# Fitting a minibinder to a bacterial helical bundle

The target, a four helix bundle protein from bacteria, presents a mixed surface. Aromatic and aliphatic side chains lie among glutamates and arginines, so a binder must cover greasy patches while also accommodating charges of both signs. The binder here has 63 residues and approaches the site with two helices.

Target sequence: MKDFRDLKVWQKAVEFFETVVLDLEQFPKTEVVRIISGQVLRSASSISANIAEGYGRHKGAEYIHYLHIARGSTNESIDRYEKLKRLGYIDKKTFIDREGSLEEIRAMLTRMINRISE

Starting binder sequence: MSSSERRRRMRRRLLRKIDRIFEEIFEAAAGGDDDGGPEAVEELLEEMDPLIEELLDFFFSES

In silico complex, binder last:
Amino acid sequence: MKDFRDLKVWQKAVEFFETVVLDLEQFPKTEVVRIISGQVLRSASSISANIAEGYGRHKGAEYIHYLHIARGSTNESIDRYEKLKRLGYIDKKTFIDREGSLEEIRAMLTRMINRISE
Amino acid sequence: MSSSERRRRMRRRLLRKIDRIFEEIFEAAAGGDDDGGPEAVEELLEEMDPLIEELLDFFFSES
């Protein structure tokens, strides 16, 4: 039986969390950025945690519930990176890359939800 | 040891701690019984909070 760690969406969520940690090295060292960074680290952790929890349930409705939470956390992460860009703390190229990664995760979660709902 | 070497060493150490905590969270989710609901996920994420604070302290409190 396959482990949730074999799920590509889970792997990408963990990779996104690690990418946030690397971005911290380049962020301005202000209290506003510290607060936003904490928020995005938490929402990024929530993506992978909810994917793993839903996988362990194996019941369609419960699995879908956790996937919806993970997708919400994905949107929250996009919101936080948008704020960093608008405040001038990351450049447009970095934002496009991070948003692209999150959009891929969101598309994968949406596809999974749709398949389970069949 | 230079400032940049110290930062790289600390970062690697923190990433290893994070990987271990993620493994523990996901092992609990994979092996859990019916008691693993949303509260269990919230508790696991709370275990991440100290590591998140260590990361923030490392990058934002050092001058």
């Amino acid at each position: 039986m396959k482990d949730f760690r074999d799920l590509k969406v889970w792997q990408k969520a963990v990779e996104f969390f690690e990418t946030v940690v690397l971005d911290l090295e380049q962020f301005p060292k202000t209290e506003v950025v510290r607060i936003i960074s904490g928020q995005v680290l938490r929402s990024a952790s929530s993506i992978s945690a909810n994917i793993a929890e839903g996988y362990g349930r194996h019941k369609g409705a419960e699995y879908i519930h956790y996937l919806h939470i993970a997708r919400g956390s994905t949107n929250e992460s996009i919101d936080r990176y948008e704020k960093l860009k608008r405040l001038g703390y990351i450049d447009k190229k970095t934002f496009i890359d991070r948003e692209g990664s999150l959009e891929e995760i969101r598309a994968m979660l949406t596809r999974m939800i749709n398949r389970i709902s069949e | 040891m230079s400032s940049s070497e110290r930062r790289r060493r600390m970062r690697r150490r923190l990433l290893r701690k994070i990987d271990r905590i993620f493994e523990e969270i996901f092992e609990a989710a994979a092996g859990g019984d019916d008691d693993g609901g949303p509260e269990a996920v919230e508790e696991l994420l709370e275990e991440m909070d100290p590591l998140i604070e260590e990361l923030l302290d490392f990058f934002f409190s050092e001058s």

All structures here are computer models, and every binding outcome is a prediction drawn from them, not a measurement. Each variant is compared with the reference, the best design up to that point. Substitutions are always in the binder, and they come in threes, so their individual effects are usually uncertain.

## 1. What happens with F22L, E27Y and I52M?

The variant is predicted to bind more weakly. In the starting binder, F22 only grazes target S45 and S48, E27 forms a salt bridge with target R5, and I52 rests against target L41 and R42. Tyrosine cannot supply that salt bridge, and the other substitutions reshape nonpolar side chains. No reliable arrangement of the complex emerges, so the new contacts are unknown.

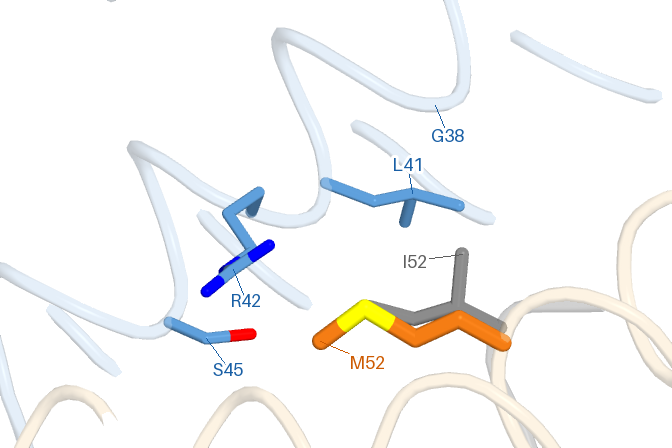
I52M near target G38, L41, R42 and S45, with the old side chain in gray, the new one in orange and target residues in blue. Here and below, any dashes link polar atoms that lie close in one sampled model; the text follows the consensus of the predictions, so the two can differ.

## 2. How do L15Y, E53F and F59D change the picture?

Predicted binding becomes much weaker, and the model cannot place the binder with confidence. Binder L15 and F59 ordinarily cover target V21, L24 and E25, while binder E53 pairs with target R34. Aspartate at 59 would put a negative charge beside a leucine and a glutamate, a plausible liability on top of the lost salt bridge.

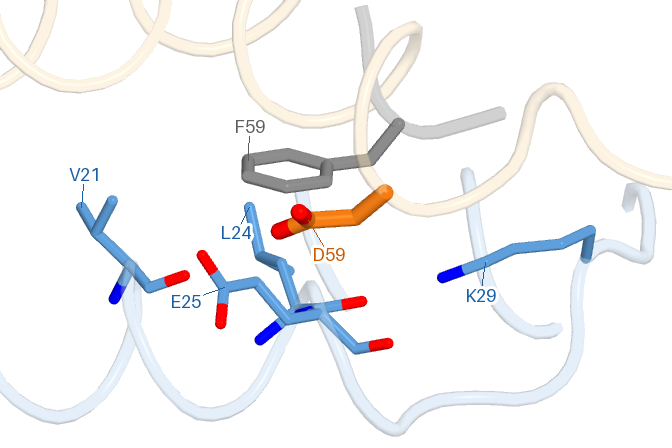
F59D, laid onto the reference pose, with target V21, L24, E25 and K29.

## 3. What comes of D19T, F26Y and E27R in the first helix?

This variant is predicted to bind about as tightly as the reference. Threonine at 19 replaces a repulsion from target E18 with a hydrogen bond, but arginine at 27 turns an attraction to target R5 into a repulsion. Binder Y26 keeps target F4 and A52 while losing W10 and A49. Gains and losses may cancel, and the starting design remains the reference.

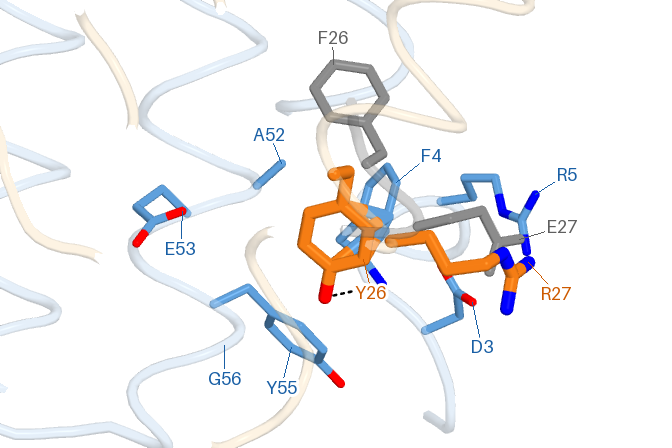
F26Y and E27R with target residues including F4, R5, A52 and Y55.

## 4. Where do the smaller side chains of L15Q, F26V and I52T lead?

They lead to weaker predicted binding and an uncertain pose. The original side chains all pack against the target: position 15 on V21, position 26 on F4, W10, A49 and A52, and position 52 on L41 and R42. Making two of them polar and shrinking the third probably leaves too little nonpolar surface to bury.

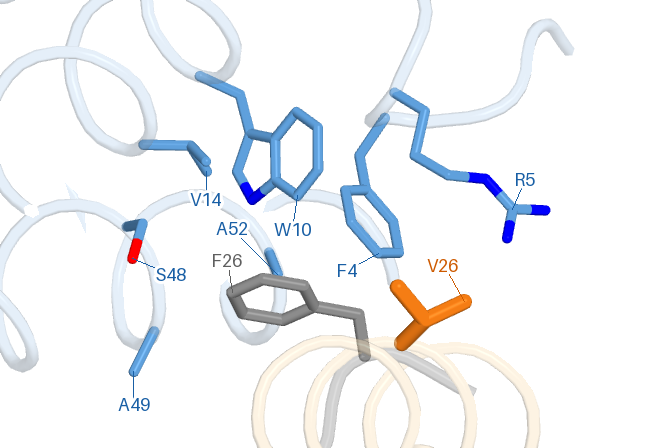
F26V with target F4, W10, A49 and A52 among its surroundings.

## 5. What follows from I52L, F59L and E62D?

The variant is predicted to bind far more tightly and becomes the reference. Binder L52 keeps contact with target R42, though not L41. Binder L59 still packs against target L24 and E25, and adds a backbone hydrogen bond to target K29. Position 62 has no lasting contact before or after.

The pose also shifts. Binder L15 reaches target F17 and binder I25 meets target A52 and E53, while binder L45 leaves target S45 and S46. The two leucines may let the helices seat better, but neither is tested alone.

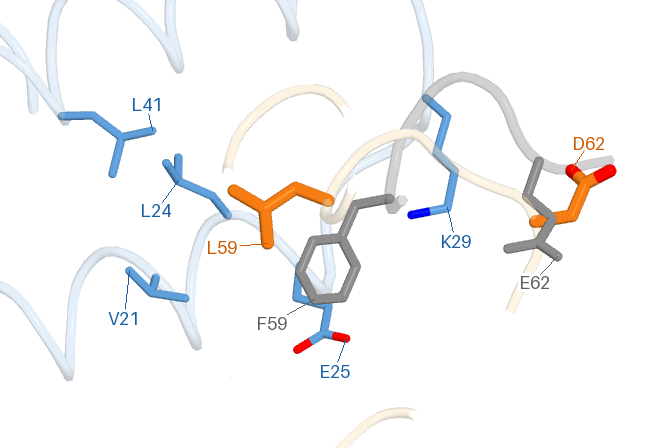
F59L and E62D, shown with target V21, L24, E25, K29 and L41.

## 6. How does the binder respond to F22M, A29I and L55E?

Much weaker binding is predicted, with no dependable pose. In the reference, F22 now lies against target W10, S45, S48 and A49, and A29 sits by target E53, G56 and R57. Binder L55 covers target F17, V21 and L41, where a glutamate would be costly to bury. Losing the ring at 22 or adding bulk at 29 could also contribute.

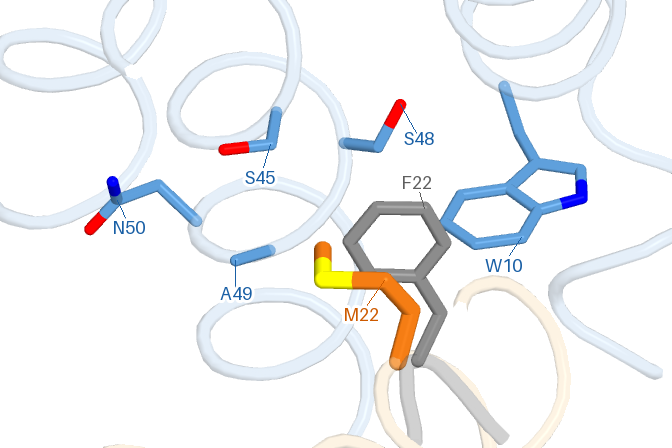
F22M, laid onto the reference pose, near target W10, S45, S48 and A49.

## 7. What do V41I, L45V and E53R do along the second helix?

They give a variant predicted to bind much more weakly. Position 41 still touches target E53, and position 45 loses only a marginal contact with target A49. The charge reversal at binder position 53 removes the salt bridge to target R34, making it a reasonable suspect. Binder L52 gains contact with target S45, but binder I25 loses target A52.

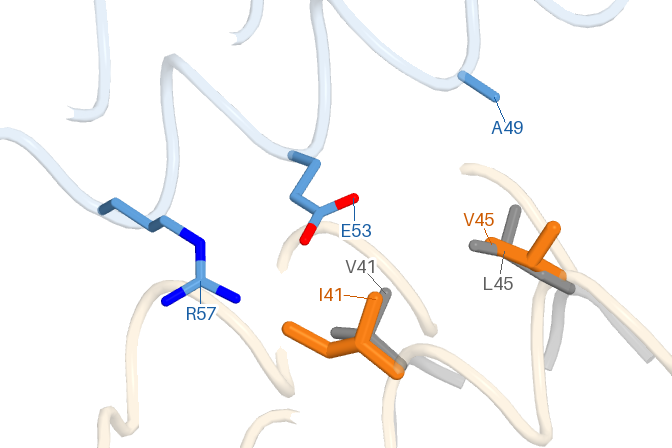
V41I and L45V beside target A49, E53 and R57.

## 8. What is the effect of F26A, A29S and F60L?

Binding is predicted to be far weaker, and the binder's placement becomes unclear. Two rings disappear together: F26, which covers target F4, A52, Y55 and G56, and F60, which covers target K29, V33, R34 and S37. Alanine in particular can replace little of a ring's surface. That loss seems a likelier cause than the hydroxyl added at 29.

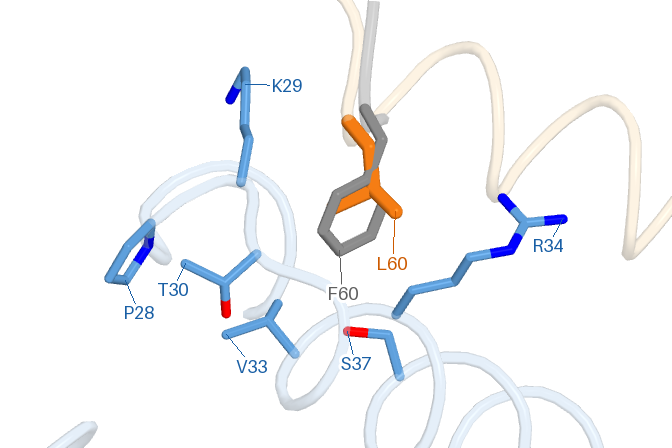
F60L with target residues including K29, V33, R34 and S37.

## 9. How does the second helix fare with D49P, L55D and L56P?

The model predicts much weaker binding and finds no convincing pose. Proline lacks the backbone NH that helical hydrogen bonding uses, so two prolines probably distort this helix. Binder D49 only brushes target R42, but L56 fits against target S37, G38 and L41. Aspartate at 55 again brings an acid to the greasy patch around target F17.

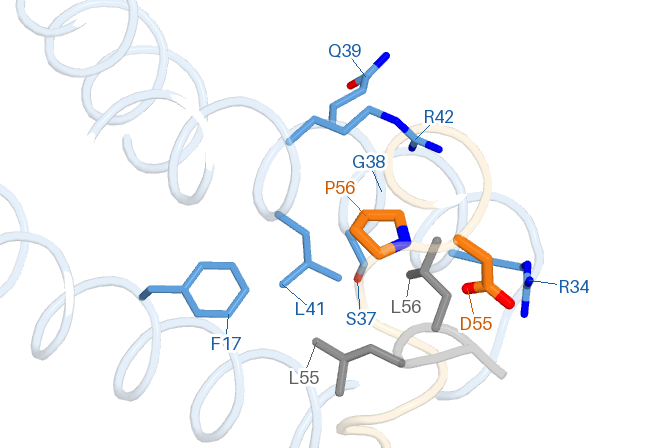
L55D and L56P, laid onto the reference pose, near target F17, S37, G38 and L41.

## 10. What results from D19K, A29S and P38R?

This variant is predicted to bind more tightly, and all three substitutions carry forward. Where binder D19 faces the like charge of target E18, lysine forms a salt bridge and also packs against target V14. Binder S29 stays against target E53 and G56. Arginine at 38 lies along target R57, despite their shared charge, and pairs with target E62.

Binder E23 gives up target R5 and meets W10, while binder L15 and I25 gain contacts with target V21 and A49, respectively. Better charge matching is a plausible source of the gain.

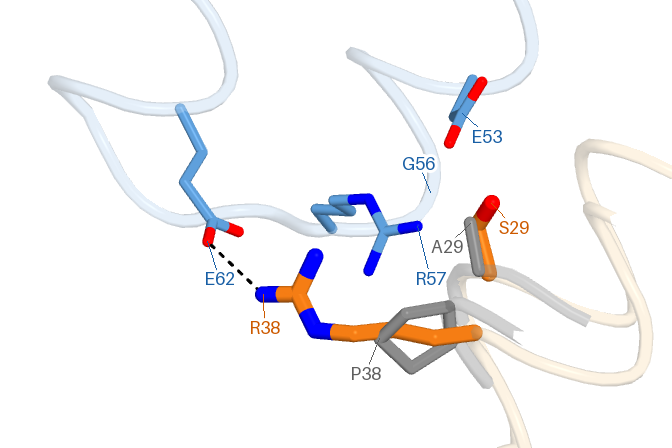
A29S and P38R with target E53, G56, R57 and E62.

## 11. What changes with R11M, E53D and L55F?

Predicted binding weakens sharply. Binder R11 packs its long chain against target V21 and L22 while pairing with target E25, and methionine keeps only glancing contacts. The shorter acid at 53 holds target R42 but loses R34, and phenylalanine at 55 loses target F17. Binder R7 also separates from target E25. A new salt bridge from binder D33 to target R57 apparently cannot compensate.

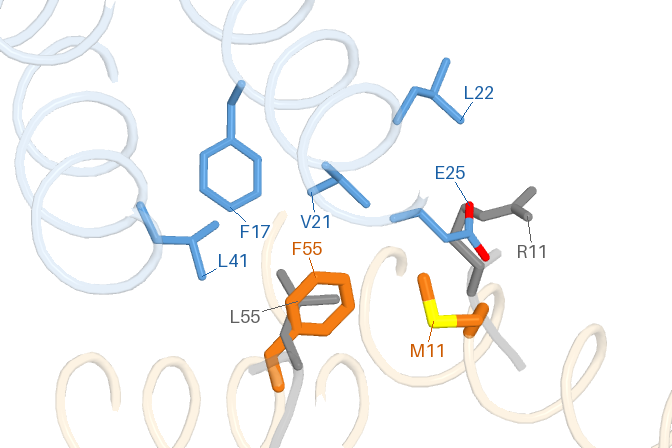
L55F and R11M with target F17, V21, L22, E25 and L41.

## 12. How do I18V, L56R and F58V compare with the reference?

The variant is predicted to bind more weakly. Binder V18 still touches target F17, and position 58 loses only a light contact with target E25. Arginine at 56, however, gives up the leucine's contacts with target G38 and L41 and brings positive charge near target R34, a likely penalty. Binder R7, R11 and L15 lose contacts too.

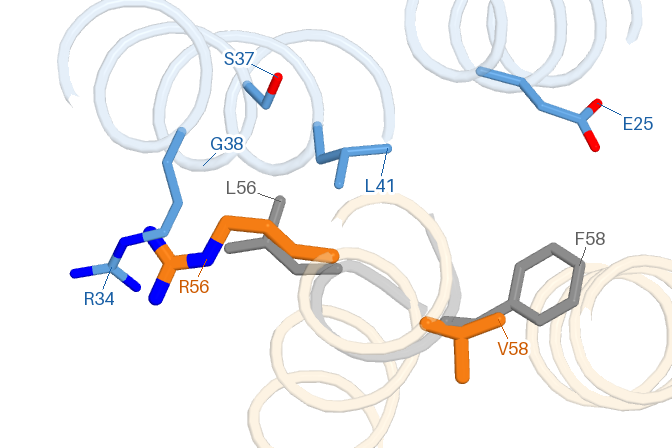
L56R and F58V with target E25, R34, S37, G38 and L41.

## 13. What happens when I18V accompanies E27R and A30F?

Predicted binding is essentially unchanged, so the reference stays. Valine at 18 again keeps target F17, which suggests it is not the main cause of the previous result. Position 27 has no steady partner with either charge. Binder F30 reaches target K2 and Y55, beyond alanine's faint contacts, but the salt bridge between binder K19 and target E18 disappears, perhaps offsetting that gain.

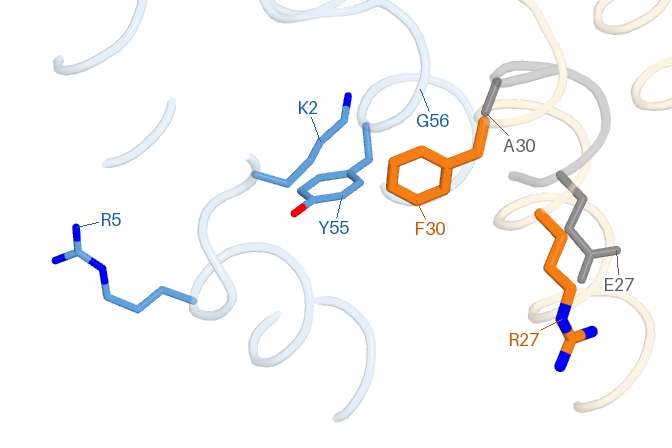
A30F and E27R near target K2, R5, Y55 and G56.

## 14. What do the polar substitutions L45Q, L59Q and S61Y bring?

They bring much weaker predicted binding. New contacts do form: binder Q45 hydrogen bonds to target E53, Q59 bonds to the backbone of target V21, and Y61 leans on target R34. But position 59 loses its packing on target L24 and E25 and its backbone bond to K29, and binder L55 leaves target F17. The added hydrogen bonds seem a poor exchange for that packing.

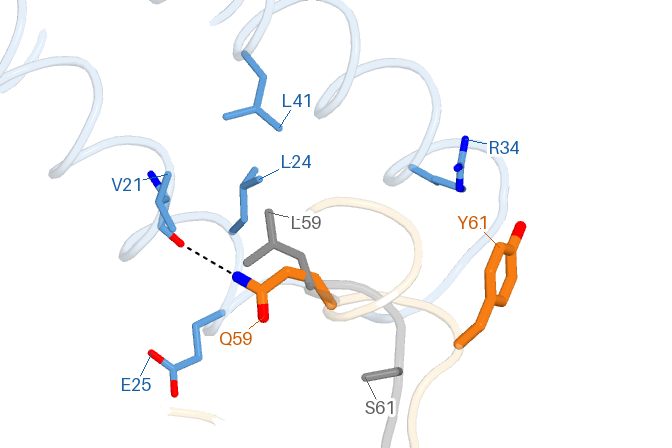
L59Q and S61Y with target V21, L24, E25, R34 and L41.

## 15. How does the first helix fare with R7A, R11Q and E23L?

This variant is predicted to bind far more weakly. Both binder arginines form salt bridges with target E25 in the reference. Alanine makes no steady contact, while glutamine offers a hydrogen bond without the packing on target V21 and L22. Position 23 keeps target F4 but loses W10. Together with variant 11, this suggests that target E25 favors positive partners.

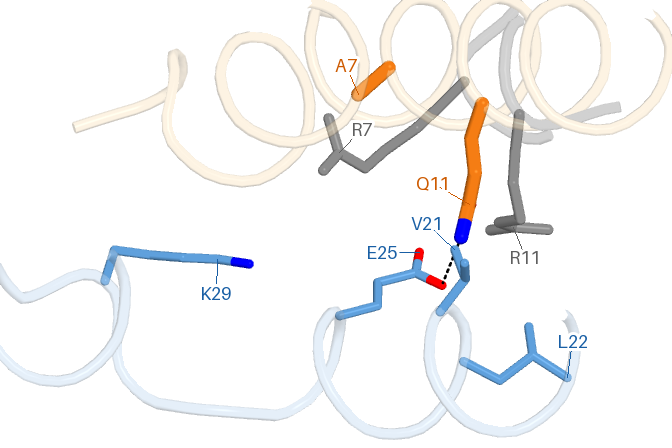
R11Q and R7A beside target V21, L22, E25 and K29.

## 16. What is the outcome of L52A, D57E and L59F?

Far weaker binding is predicted, without a trustworthy pose. Alanine is probably too short to replace binder L52 against target F17, R42 and S45. Glutamate at 57 keeps the charge that pairs with target R34 but changes its reach. Phenylalanine returns to 59, beside target L24 and E25, so both leucines introduced in variant 5 are gone.

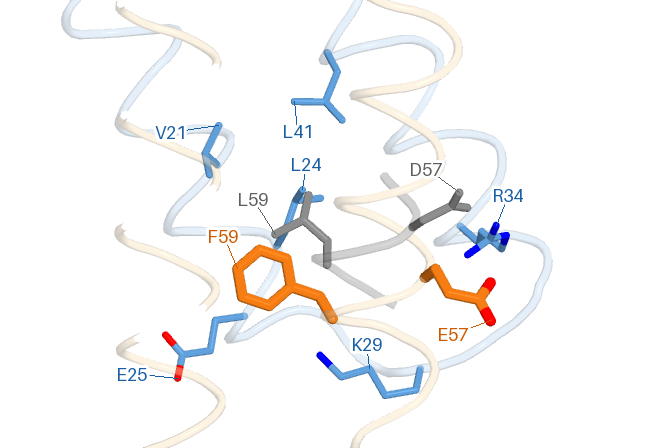
L59F and D57E with target residues including L24, E25, K29 and R34.

## 17. Where do R7E, L15V and L55F take the design?

Predicted binding drops steeply, and the pose is unresolved. Glutamate at 7 would oppose target E25, which the arginine attracts. Binder L15 and L55 both meet target F17 and V21, and these substitutions shorten one and enlarge the other. L55F has now appeared in two much weaker variants, which hints that shape matters here as well as greasiness.

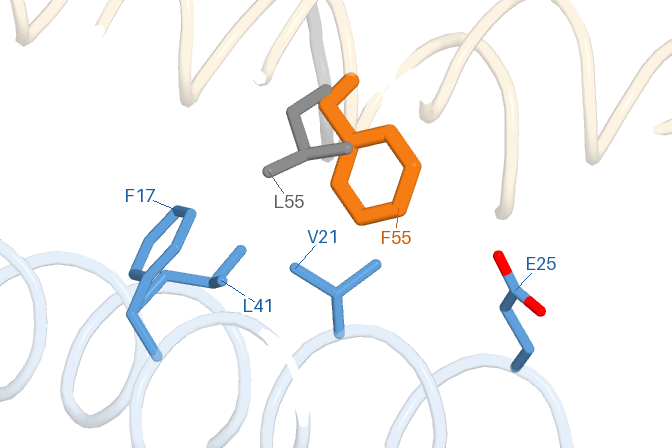
L55F with target F17, V21, E25 and L41.

## 18. What do F26L, D49E and F60M produce?

They produce a variant predicted to bind more tightly, which becomes the reference. Binder L26 keeps target A52 and Y55, exchanging F4 and G56 for W10. Binder M60 keeps target K29, V33 and R34 but loses S37, and E49 has no steady partner.

Nearby, binder S29 hydrogen bonds to the backbone of target A52, binder A30 meets target Y55, and binder D33 meets target R57, while binder F22 and I25 leave target A49. Replacing the rings with moderately large, more flexible side chains may let this region settle more closely.

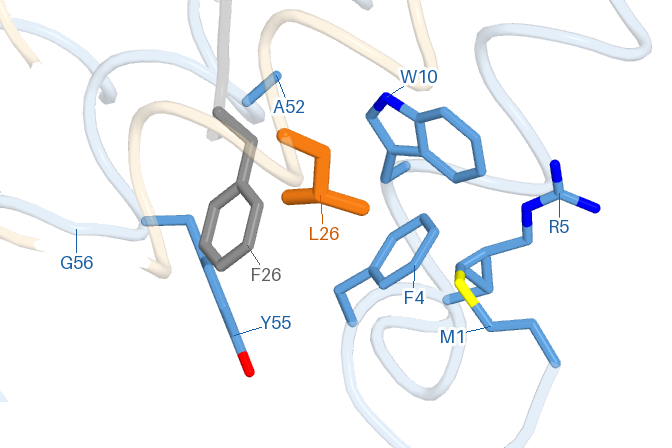
F26L with target residues including F4, W10, A52 and Y55.

## What this target wants from a binder

The best design combines the substitutions of variants 5, 10 and 18. It is predicted to bind far more tightly than the start, with a confidently modeled interface.

Final binder sequence: MSSSERRRRMRRRLLRKIKRIFEEILEASAGGDDDGGREAVEELLEEMEPLLEELLDFLMSDS

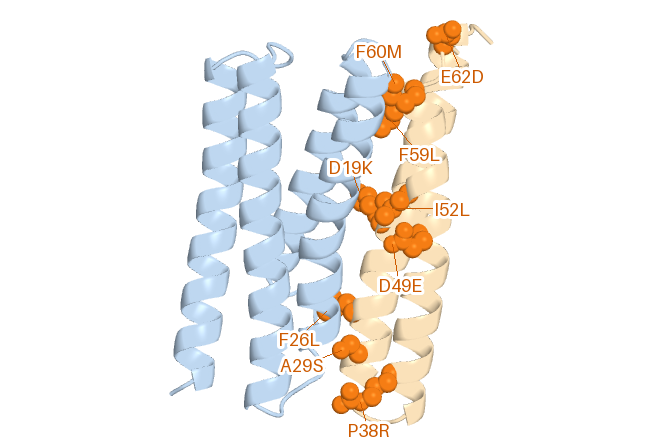
The final complex, with the target in pale blue, the binder in pale orange and side chains that differ from the start as orange spheres.

The predictions favor a nonpolar center. Binder L15, I18, L52 and L55 gather around target F17, with L15 and L55 also covering target V21. Binder F22 and L26 meet target W10. Toward the end of the second helix, L56 fits against target G38 and L41, L59 against target L24, and M60 against target V33. Leucine suits many of these places, and a larger ring is not automatically an advantage.

Around that center, the models favor matched charges: binder R7 and R11 for target E25, K19 for target E18, R38 for target E62, and the acids E53 and D57 for target R34. Small, polar S29 bonds to the target backbone.

Because substitutions come in groups, the warnings are inferences too. The predictions disfavor charged or polar side chains at binder positions 55, 56 and 59, alanine at 26 or 52, prolines within the second helix, and removal of the charges that face target E25 and R34.